A nanobody against an Acidobacteriota cytidine deaminase

The starting design is a 116-residue nanobody that sits across the N-terminal helical region of a cytidine deaminase from Acidobacteriota and reaches onto the neighbouring strands and loops. All structures and binding effects here are model predictions, not experimental findings.

Target sequence: MYFNDPQSHAWDALVEAAWQGWEHAHAPYSKFHVGAALLRAGGGIVAGCNVENAAYPSSLCAERTAICAAVAQGMKPGELSALVVVTEAPTLTPPCGACRQVLAEFADDLPILLVNRHHRTLHSLADLLPHAFTVRNLNG

Starting nanobody: QLQLVESGGGLVQAGGSLRLSCTASGSYAVIGWFRQGPGKEREFVAYILAYNGETYYADSVKGRFTISRDNAKNTLYLQMNSLKSEDTAVYYCAADRTLTGKFRVWGKGTRVTVSS

Computed backbone of the complex, before any changes:
Amino acid sequence: MYFNDPQSHAWDALVEAAWQGWEHAHAPYSKFHVGAALLRAGGGIVAGCNVENAAYPSSLCAERTAICAAVAQGMKPGELSALVVVTEAPTLTPPCGACRQVLAEFADDLPILLVNRHHRTLHSLADLLPHAFTVRNLNG
Amino acid sequence: QLQLVESGGGLVQAGGSLRLSCTASGSYAVIGWFRQGPGKEREFVAYILAYNGETYYADSVKGRFTISRDNAKNTLYLQMNSLKSEDTAVYYCAADRTLTGKFRVWGKGTRVTVSS
Repeated sequence: MYFNDPQSHAWDALVEAAWQGWEHAHAPYSKFHVGAALLRAGGGIVAGCNVENAAYPSSLCAERTAICAAVAQGMKPGELSALVVVTEAPTLTPPCGACRQVLAEFADDLPILLVNRHHRTLHSLADLLPHAFTVRNLNG
Repeated sequence: QLQLVESGGGLVQAGGSLRLSCTASGSYAVIGWFRQGPGKEREFVAYILAYNGETYYADSVKGRFTISRDNAKNTLYLQMNSLKSEDTAVYYCAADRTLTGKFRVWGKGTRVTVSS
């Protein structure tokens, strides 16, 4: 499929939204800006950015801020269709483990595009977080 | 949950036209058409992305087939022009809620026969 190609035009609007989020990042301590954009089933795009806190464990990653915004707009589990994460780092930055778990609440098989100014790579959430803890583990 | 129902198949002469319809009962990220000819493997025909309307076609149908949607009716169309005997197949509507490249929801199919 054409959208299995990290360079395909299918990703372009999401990548642009993620860079728009990146411009608003609050990262005064690390100076490391991260942007994200997610796609909802049915077509809505929601951007996010990292929001650092002086108490570093209270910081929020870009992926999580995008998820929170989408849920506040009414997104339900199973309605998360794709995710883009953008940074300017020379190596592409995957979601951290906590953010992978947050994403797993909303999708089992999520394509994740990692982007910098020069490169894109495509991953799946299932590969990044195999055997995630989910509601199935709570219910049996 | 998401269900797909095709219609519009039938018998048509070579060089003719036919329009297929697929009604969806929910949201998707991608929706398209596949076909399976006699003795052949199922093959991709065309898809459309829900969020930006971008379309993509197999080389074998490009310029002859047009995929489109009516969002108010949640209905997908395949306009098939300049039909050839090689287009004879069962046509399936297929969709997915993610952009993984998988199509996990399938209709039952509608038969198209192109006579010479």

Numbering runs sequentially along each chain, without an antibody scheme, and residues are the binder's unless marked as the target's. Val30, Phe44, Tyr47, Leu49, Tyr56 and Phe103 gather around target Met1, Tyr2 and Phe3. Tyr51 lies on an adjacent nonpolar patch, while CDR3 makes backbone hydrogen bonds to target Ser81 and salt bridges to target Asp109. Each mutant is built on the best design so far, the incumbent.

In p.Tyr51Arg + p.Arg97Leu, the outgoing tyrosine lies against target Leu39, Gly43 and Ile45 and hydrogen-bonds to the backbone of target Ala10; the arginine's backbone bonds to target Ser81. By the model's reckoning, this is a far weaker binder than the incumbent. It has no reliable pose, though a charge on that nonpolar patch is a plausible cost.

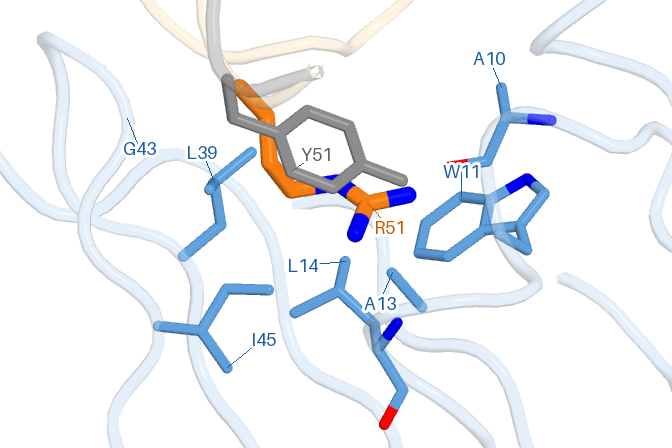
Replacement p.Tyr51Arg laid onto the earlier pose, with the old side chain gray, the new one orange and target residues, including Ala10, Leu39 and Ile45, blue. Here and below, any dashes link polar atoms that lie close in one sampled model; the discussion ignores those that don't recur across predictions.

Mutant p.Tyr51Ile + p.Thr98Ser + p.Gly101Lys changes the same tyrosine, a threonine resting on target Ser81 and a glycine grazing target Met1, Phe3 and Asn4. With these in place, the nanobody is predicted to bind much more loosely. Its placement is uncertain, and the three effects cannot be separated.

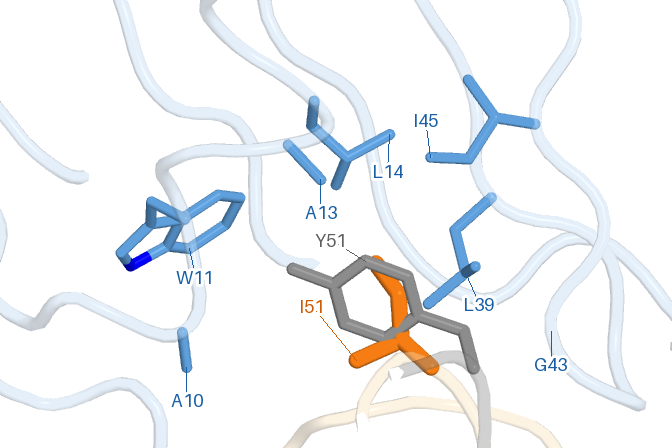
Replacement p.Tyr51Ile near target Ala10, Leu39, Gly43 and Ile45.

In p.Tyr28Gln + p.Phe103Trp + p.Arg104His, the old residues respectively pair backbones with target Gly42, touch target Met1 and form a salt bridge with target Asp109. The combination is computed to harm binding. No dependable structure emerges to explain why.

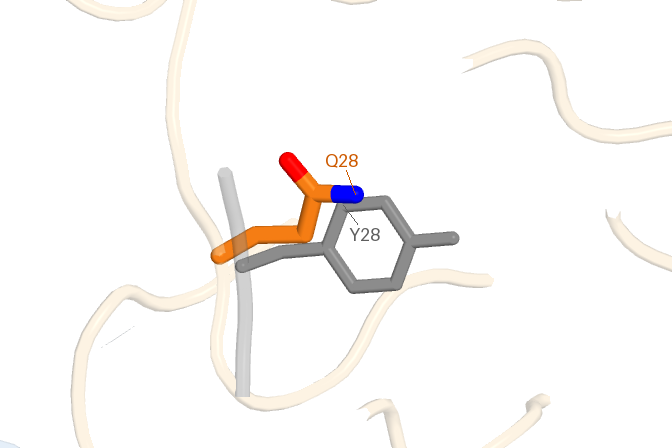
Replacement p.Tyr28Gln, with no target residue close enough to draw.

Consider p.Gly101Tyr + p.Lys102Gln, which alters the glycine beside the target's N-terminus and a lysine paired with target Asp109. Predicted affinity falls sharply. Without a settled pose, crowding at position 101 and loss of the salt bridge are only candidate causes.

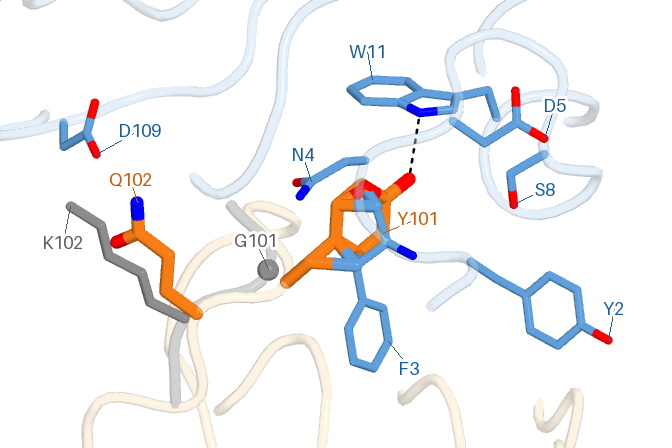
Replacements p.Gly101Tyr + p.Lys102Gln with target Phe3, Asn4 and Asp109.

Alone, p.Tyr51Trp exchanges the ring lying on target Leu39, Gly43 and Ile45. Modelled affinity is lower than the incumbent's. The pose is unresolved, but aromatic character alone seems insufficient: the site probably suits tyrosine's size and hydroxyl.

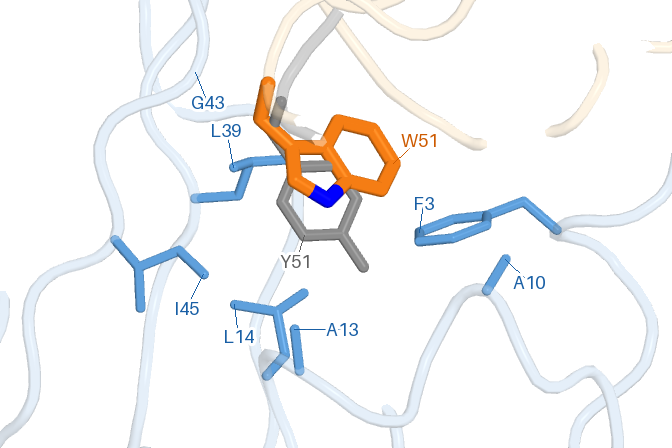
Replacement p.Tyr51Trp among target Ala10, Leu14, Leu39 and Ile45.

In p.Ala29Val + p.Glu54Phe + p.Thr100Glu, the alanine brushes target Ser81, the glutamate skims target Tyr2, His9 and Ala10, and the threonine rests on target Asp109 and Pro111. This mutant is predicted to perform far worse than the incumbent. It cannot be placed reliably; repulsion between Glu100 and target Asp109 is one possibility.

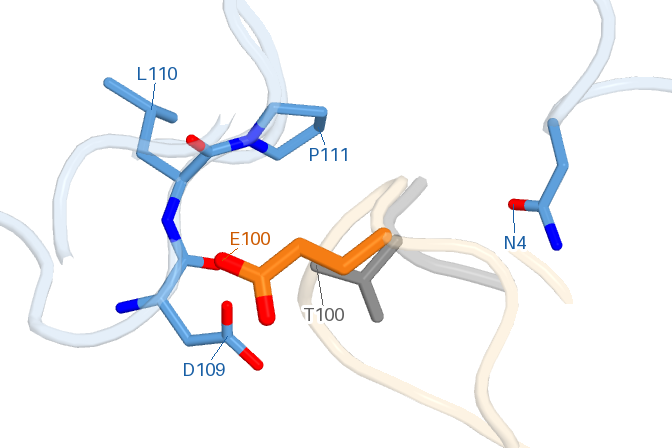
Replacement p.Thr100Glu laid onto the earlier pose, near target Asp109 and Pro111.

Replacement p.Tyr56Glu changes a ring that leans on target Tyr2. The model rates it a stronger binder, and it becomes the incumbent. Glu56 touches target Met1 and Tyr2 and hydrogen-bonds to the latter's backbone, while Glu54 settles against target Ala10. A carboxylate probably suits the exposed backbone at this end of the target chain.

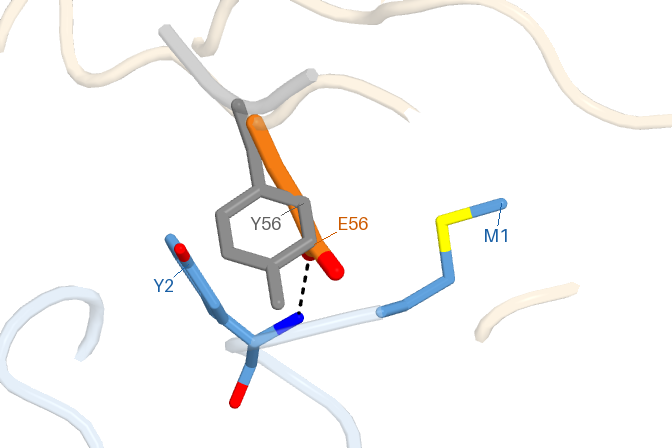
Replacement p.Tyr56Glu beside target Met1 and Tyr2.

In p.Ser27Asp + p.Thr100Ser, the old serine contacts target Ala41, and the threonine target Asp109 and Pro111. With both changed, the nanobody is expected to bind more tightly, and the pair is carried forward. Asp27 reaches target Gly42 as well as Ala41, whereas Ser100 makes only glancing contacts. Tyr47 shifts a hydrogen bond from the backbone of target Tyr2 to that of Phe3, Arg104 regains its salt bridge, and Glu56 leaves target Met1. Either the broader loop contact or the smaller residue at 100 could be responsible.

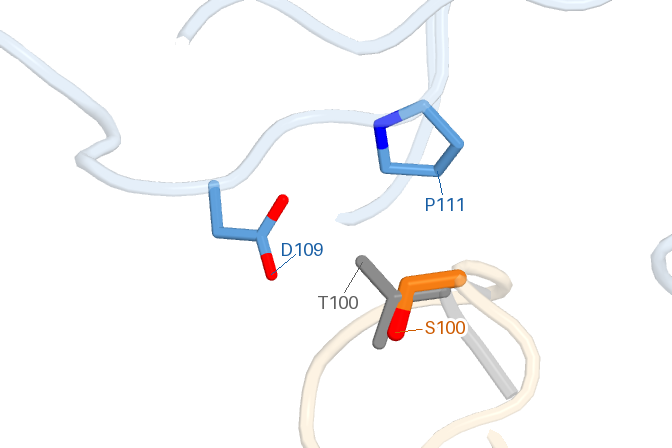
Replacement p.Thr100Ser beside target Asp109 and Pro111.

Mutant p.Asn52Gln + p.Glu54Tyr + p.Gly101Leu changes an asparagine grazing target His9 and Ala10, a glutamate now touching that histidine and bonding to that alanine's backbone, and the glycine near target Phe3. The modelled effect on binding is very harmful. Tyr54 keeps contact but lacks the hydrogen bond, and Gln52 stays peripheral. Leu101 presses on target Phe3, which loses its contact with Val30 and its bond to Tyr47, so bulk at 101 may disturb the target's N-terminus.

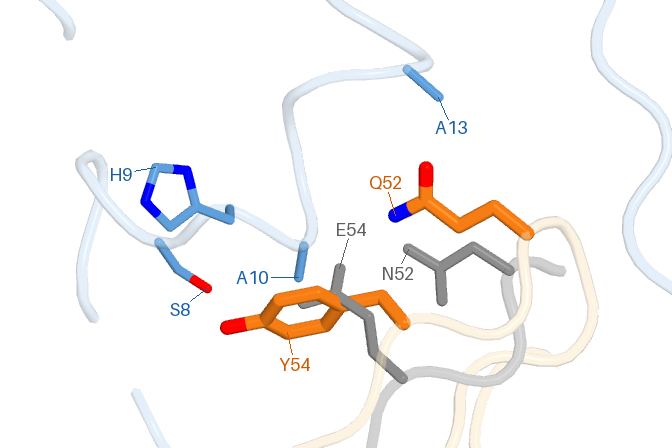
Replacements p.Asn52Gln + p.Glu54Tyr near target His9, Ala10 and Ala13.

Take p.Ala29Val + p.Leu49Phe, where the alanine just reaches target Ser81 and the leucine sits against target Phe3 and Ala10. Computed affinity is lowered. Val29 meets target Leu39, but Phe49 and Val30 trade target Phe3 for Tyr2, and Tyr28 loses its backbone bond to target Gly42. The larger ring may be displacing target Phe3.

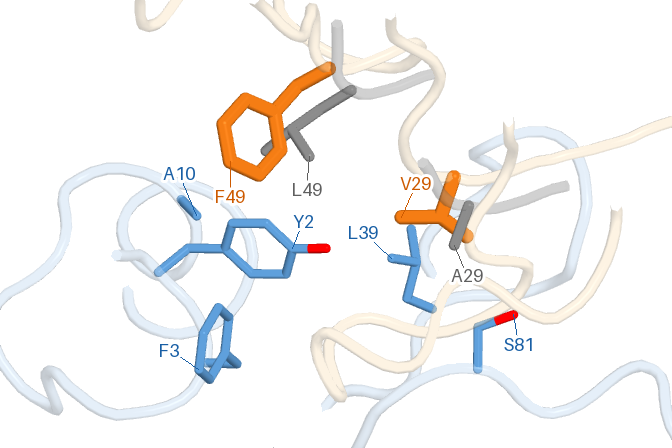
Replacements p.Ala29Val + p.Leu49Phe with target Tyr2, Phe3, Ala10, Leu39 and Ser81.

In p.Leu49Ile + p.Tyr51Ile + p.Gly101Lys, the leucine and glycine adjoin target Phe3, and the tyrosine covers its usual patch plus target Ala13. Predicted affinity is far below the incumbent's. No trustworthy pose results, as with the earlier mutant sharing Ile51 and Lys101, which casts suspicion on those two.

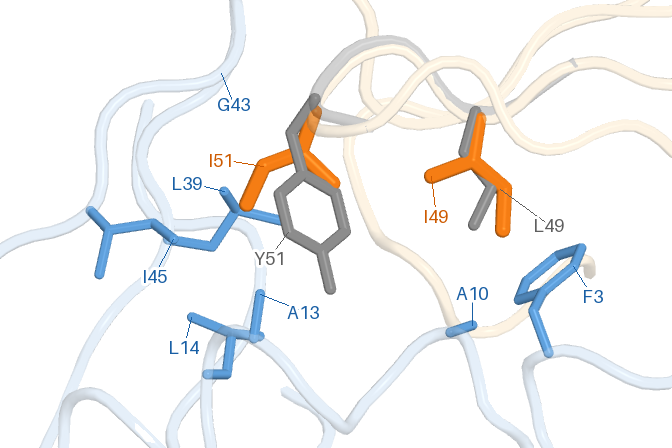
Replacements p.Leu49Ile + p.Tyr51Ile laid onto the earlier pose, near target Phe3, Ala10 and Leu39.

Mutant p.Tyr47Met + p.Tyr51Lys + p.Ser100Met changes the ring on target Met1 and Phe3, the ring on the nonpolar patch, and a serine skimming target Asp109 and Pro111. It performs far worse in the model. The geometry is uncertain, but removing two tyrosines that both pack and hydrogen-bond is probably expensive.

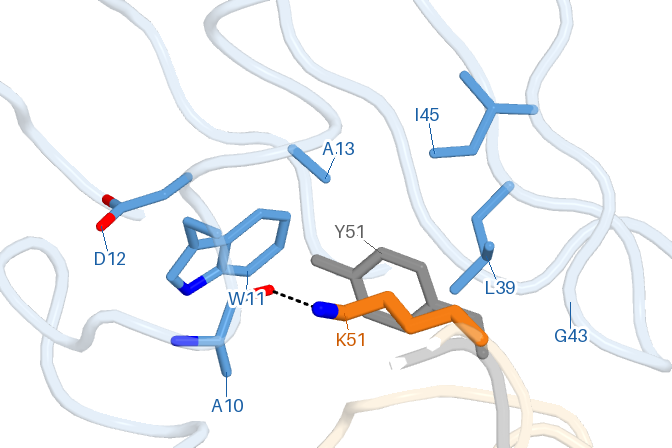
Replacement p.Tyr51Lys near target Ala10, Ala13, Leu39 and Ile45.

Replacement p.Tyr47Arg isolates the tyrosine that contacts target Met1 and Phe3 and bonds to the latter's backbone. The model makes this a much weaker binder. Arg47 retains only the packing against target Phe3, while Phe34 loses target Met1 and Glu56 its bond to target Tyr2. The ring seems to organise this whole corner, as a flexible cation cannot.

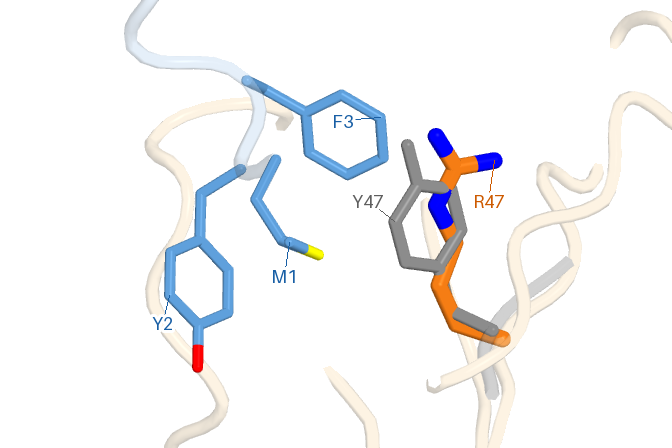
Replacement p.Tyr47Arg beside target Met1, Tyr2 and Phe3.

Replacement p.Arg104Thr changes the arginine paired with target Asp109. The nanobody is predicted to bind about as before, and the incumbent stays. Thr104 has no lasting target contact, and packing around the target's N-terminus rearranges. The salt bridge apparently adds little, as is common at protein surfaces.

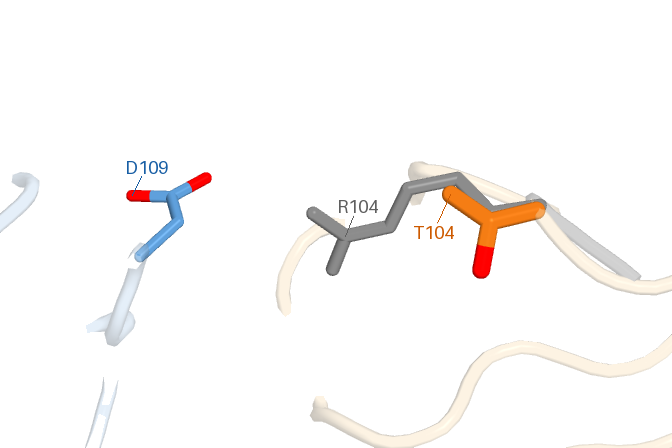
Replacement p.Arg104Thr with target Asp109.

In p.Phe103Thr, the outgoing ring lies against target Met1 and Phe3. The change is computed to be severely detrimental to binding. Thr103 instead meets target Asp109, to which Thr98 and Ser100 now hydrogen-bond, while Tyr47 and Glu56 lose their bonds to the target backbone. The new polar contacts seem a poor exchange for hydrophobic cover.

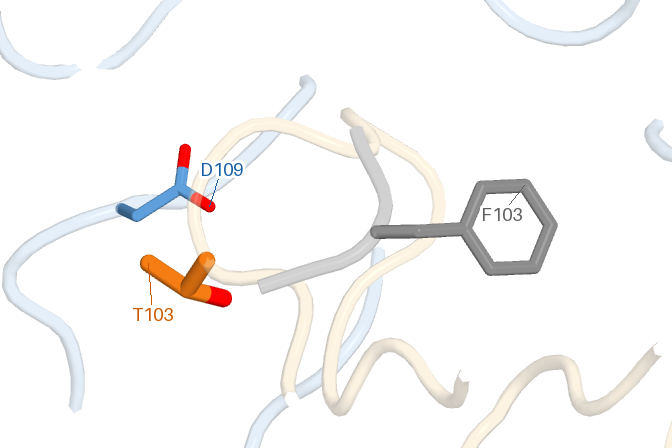
Replacement p.Phe103Thr near target Asp109, with the old binder laid onto the new pose.

Consider p.Ala50Val + p.Glu54Val + p.Lys102Ser: the alanine has no persistent contact, the glutamate engages target His9 and Ala10, and the lysine pairs with target Asp109. Predicted affinity is raised, and all three are kept. Val50 reaches target Gly42, Val54 rests on target His9 and Ala10, and Asn52 takes over the bond to that alanine's backbone. Tyr47's hydrogen bond returns to target Tyr2, and Phe103 leaves target Phe3. Ser102 makes no stable contact, so added nonpolar packing may outweigh the lost salt bridge, though no replacement is isolated.

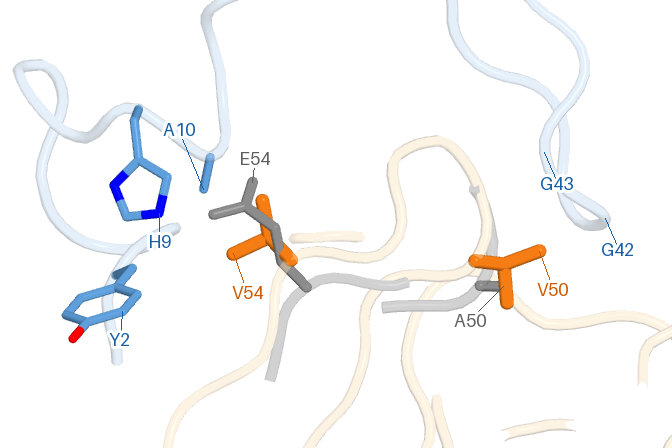
Replacements p.Ala50Val + p.Glu54Val near target His9, Ala10 and Gly42.

The best design is therefore p.Ser27Asp + p.Ala50Val + p.Glu54Val + p.Tyr56Glu + p.Thr100Ser + p.Lys102Ser. It is predicted to bind far better than the start, with a confidently modelled interface.

Final nanobody: QLQLVESGGGLVQAGGSLRLSCTASGDYAVIGWFRQGPGKEREFVAYILVYNGVTEYADSVKGRFTISRDNAKNTLYLQMNSLKSEDTAVYYCAADRTLSGSFRVWGKGTRVTVSS

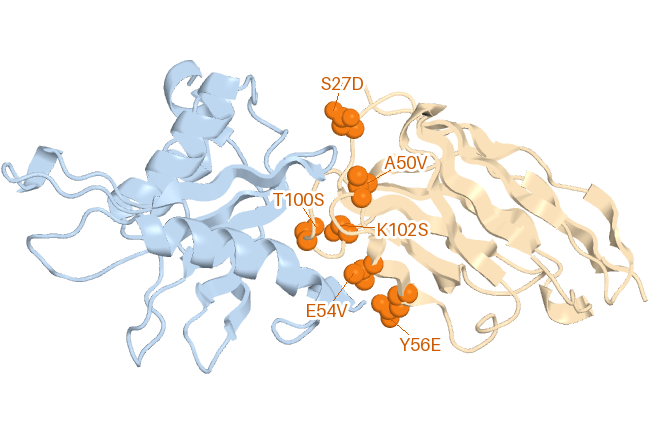
The final complex, with the target pale blue, the binder pale orange and side chains that differ from the start as orange spheres.

For this target, the predictions favor a hydrophobic cradle for target Met1 and Phe3, built from Val30, Phe44, Tyr47, Leu49 and Phe103, and a tyrosine at 51 spanning target Ala10, Leu39 and Ile45. Single replacements support keeping Tyr47, Tyr51 and Phe103, and placing glutamate at 56 to bond with the backbone of target Tyr2. Backbone bonds from Tyr28 to target Gly42, and from Arg97 and Leu99 to target Ser81, are present in both the starting and final designs.

Around that core, the predictions favor aspartate at 27, valines at 50 and 54, and serines at 100 and 102, all judged only in combinations. Either salt bridge to target Asp109 appears dispensable, though losing both is untested. They disfavor arginine at 47, tryptophan at 51 and threonine at 103 and, less certainly because other replacements came along, positive or aliphatic residues at 51, a ring at 49 or 54, an acid at 100 and bulk in place of Gly101.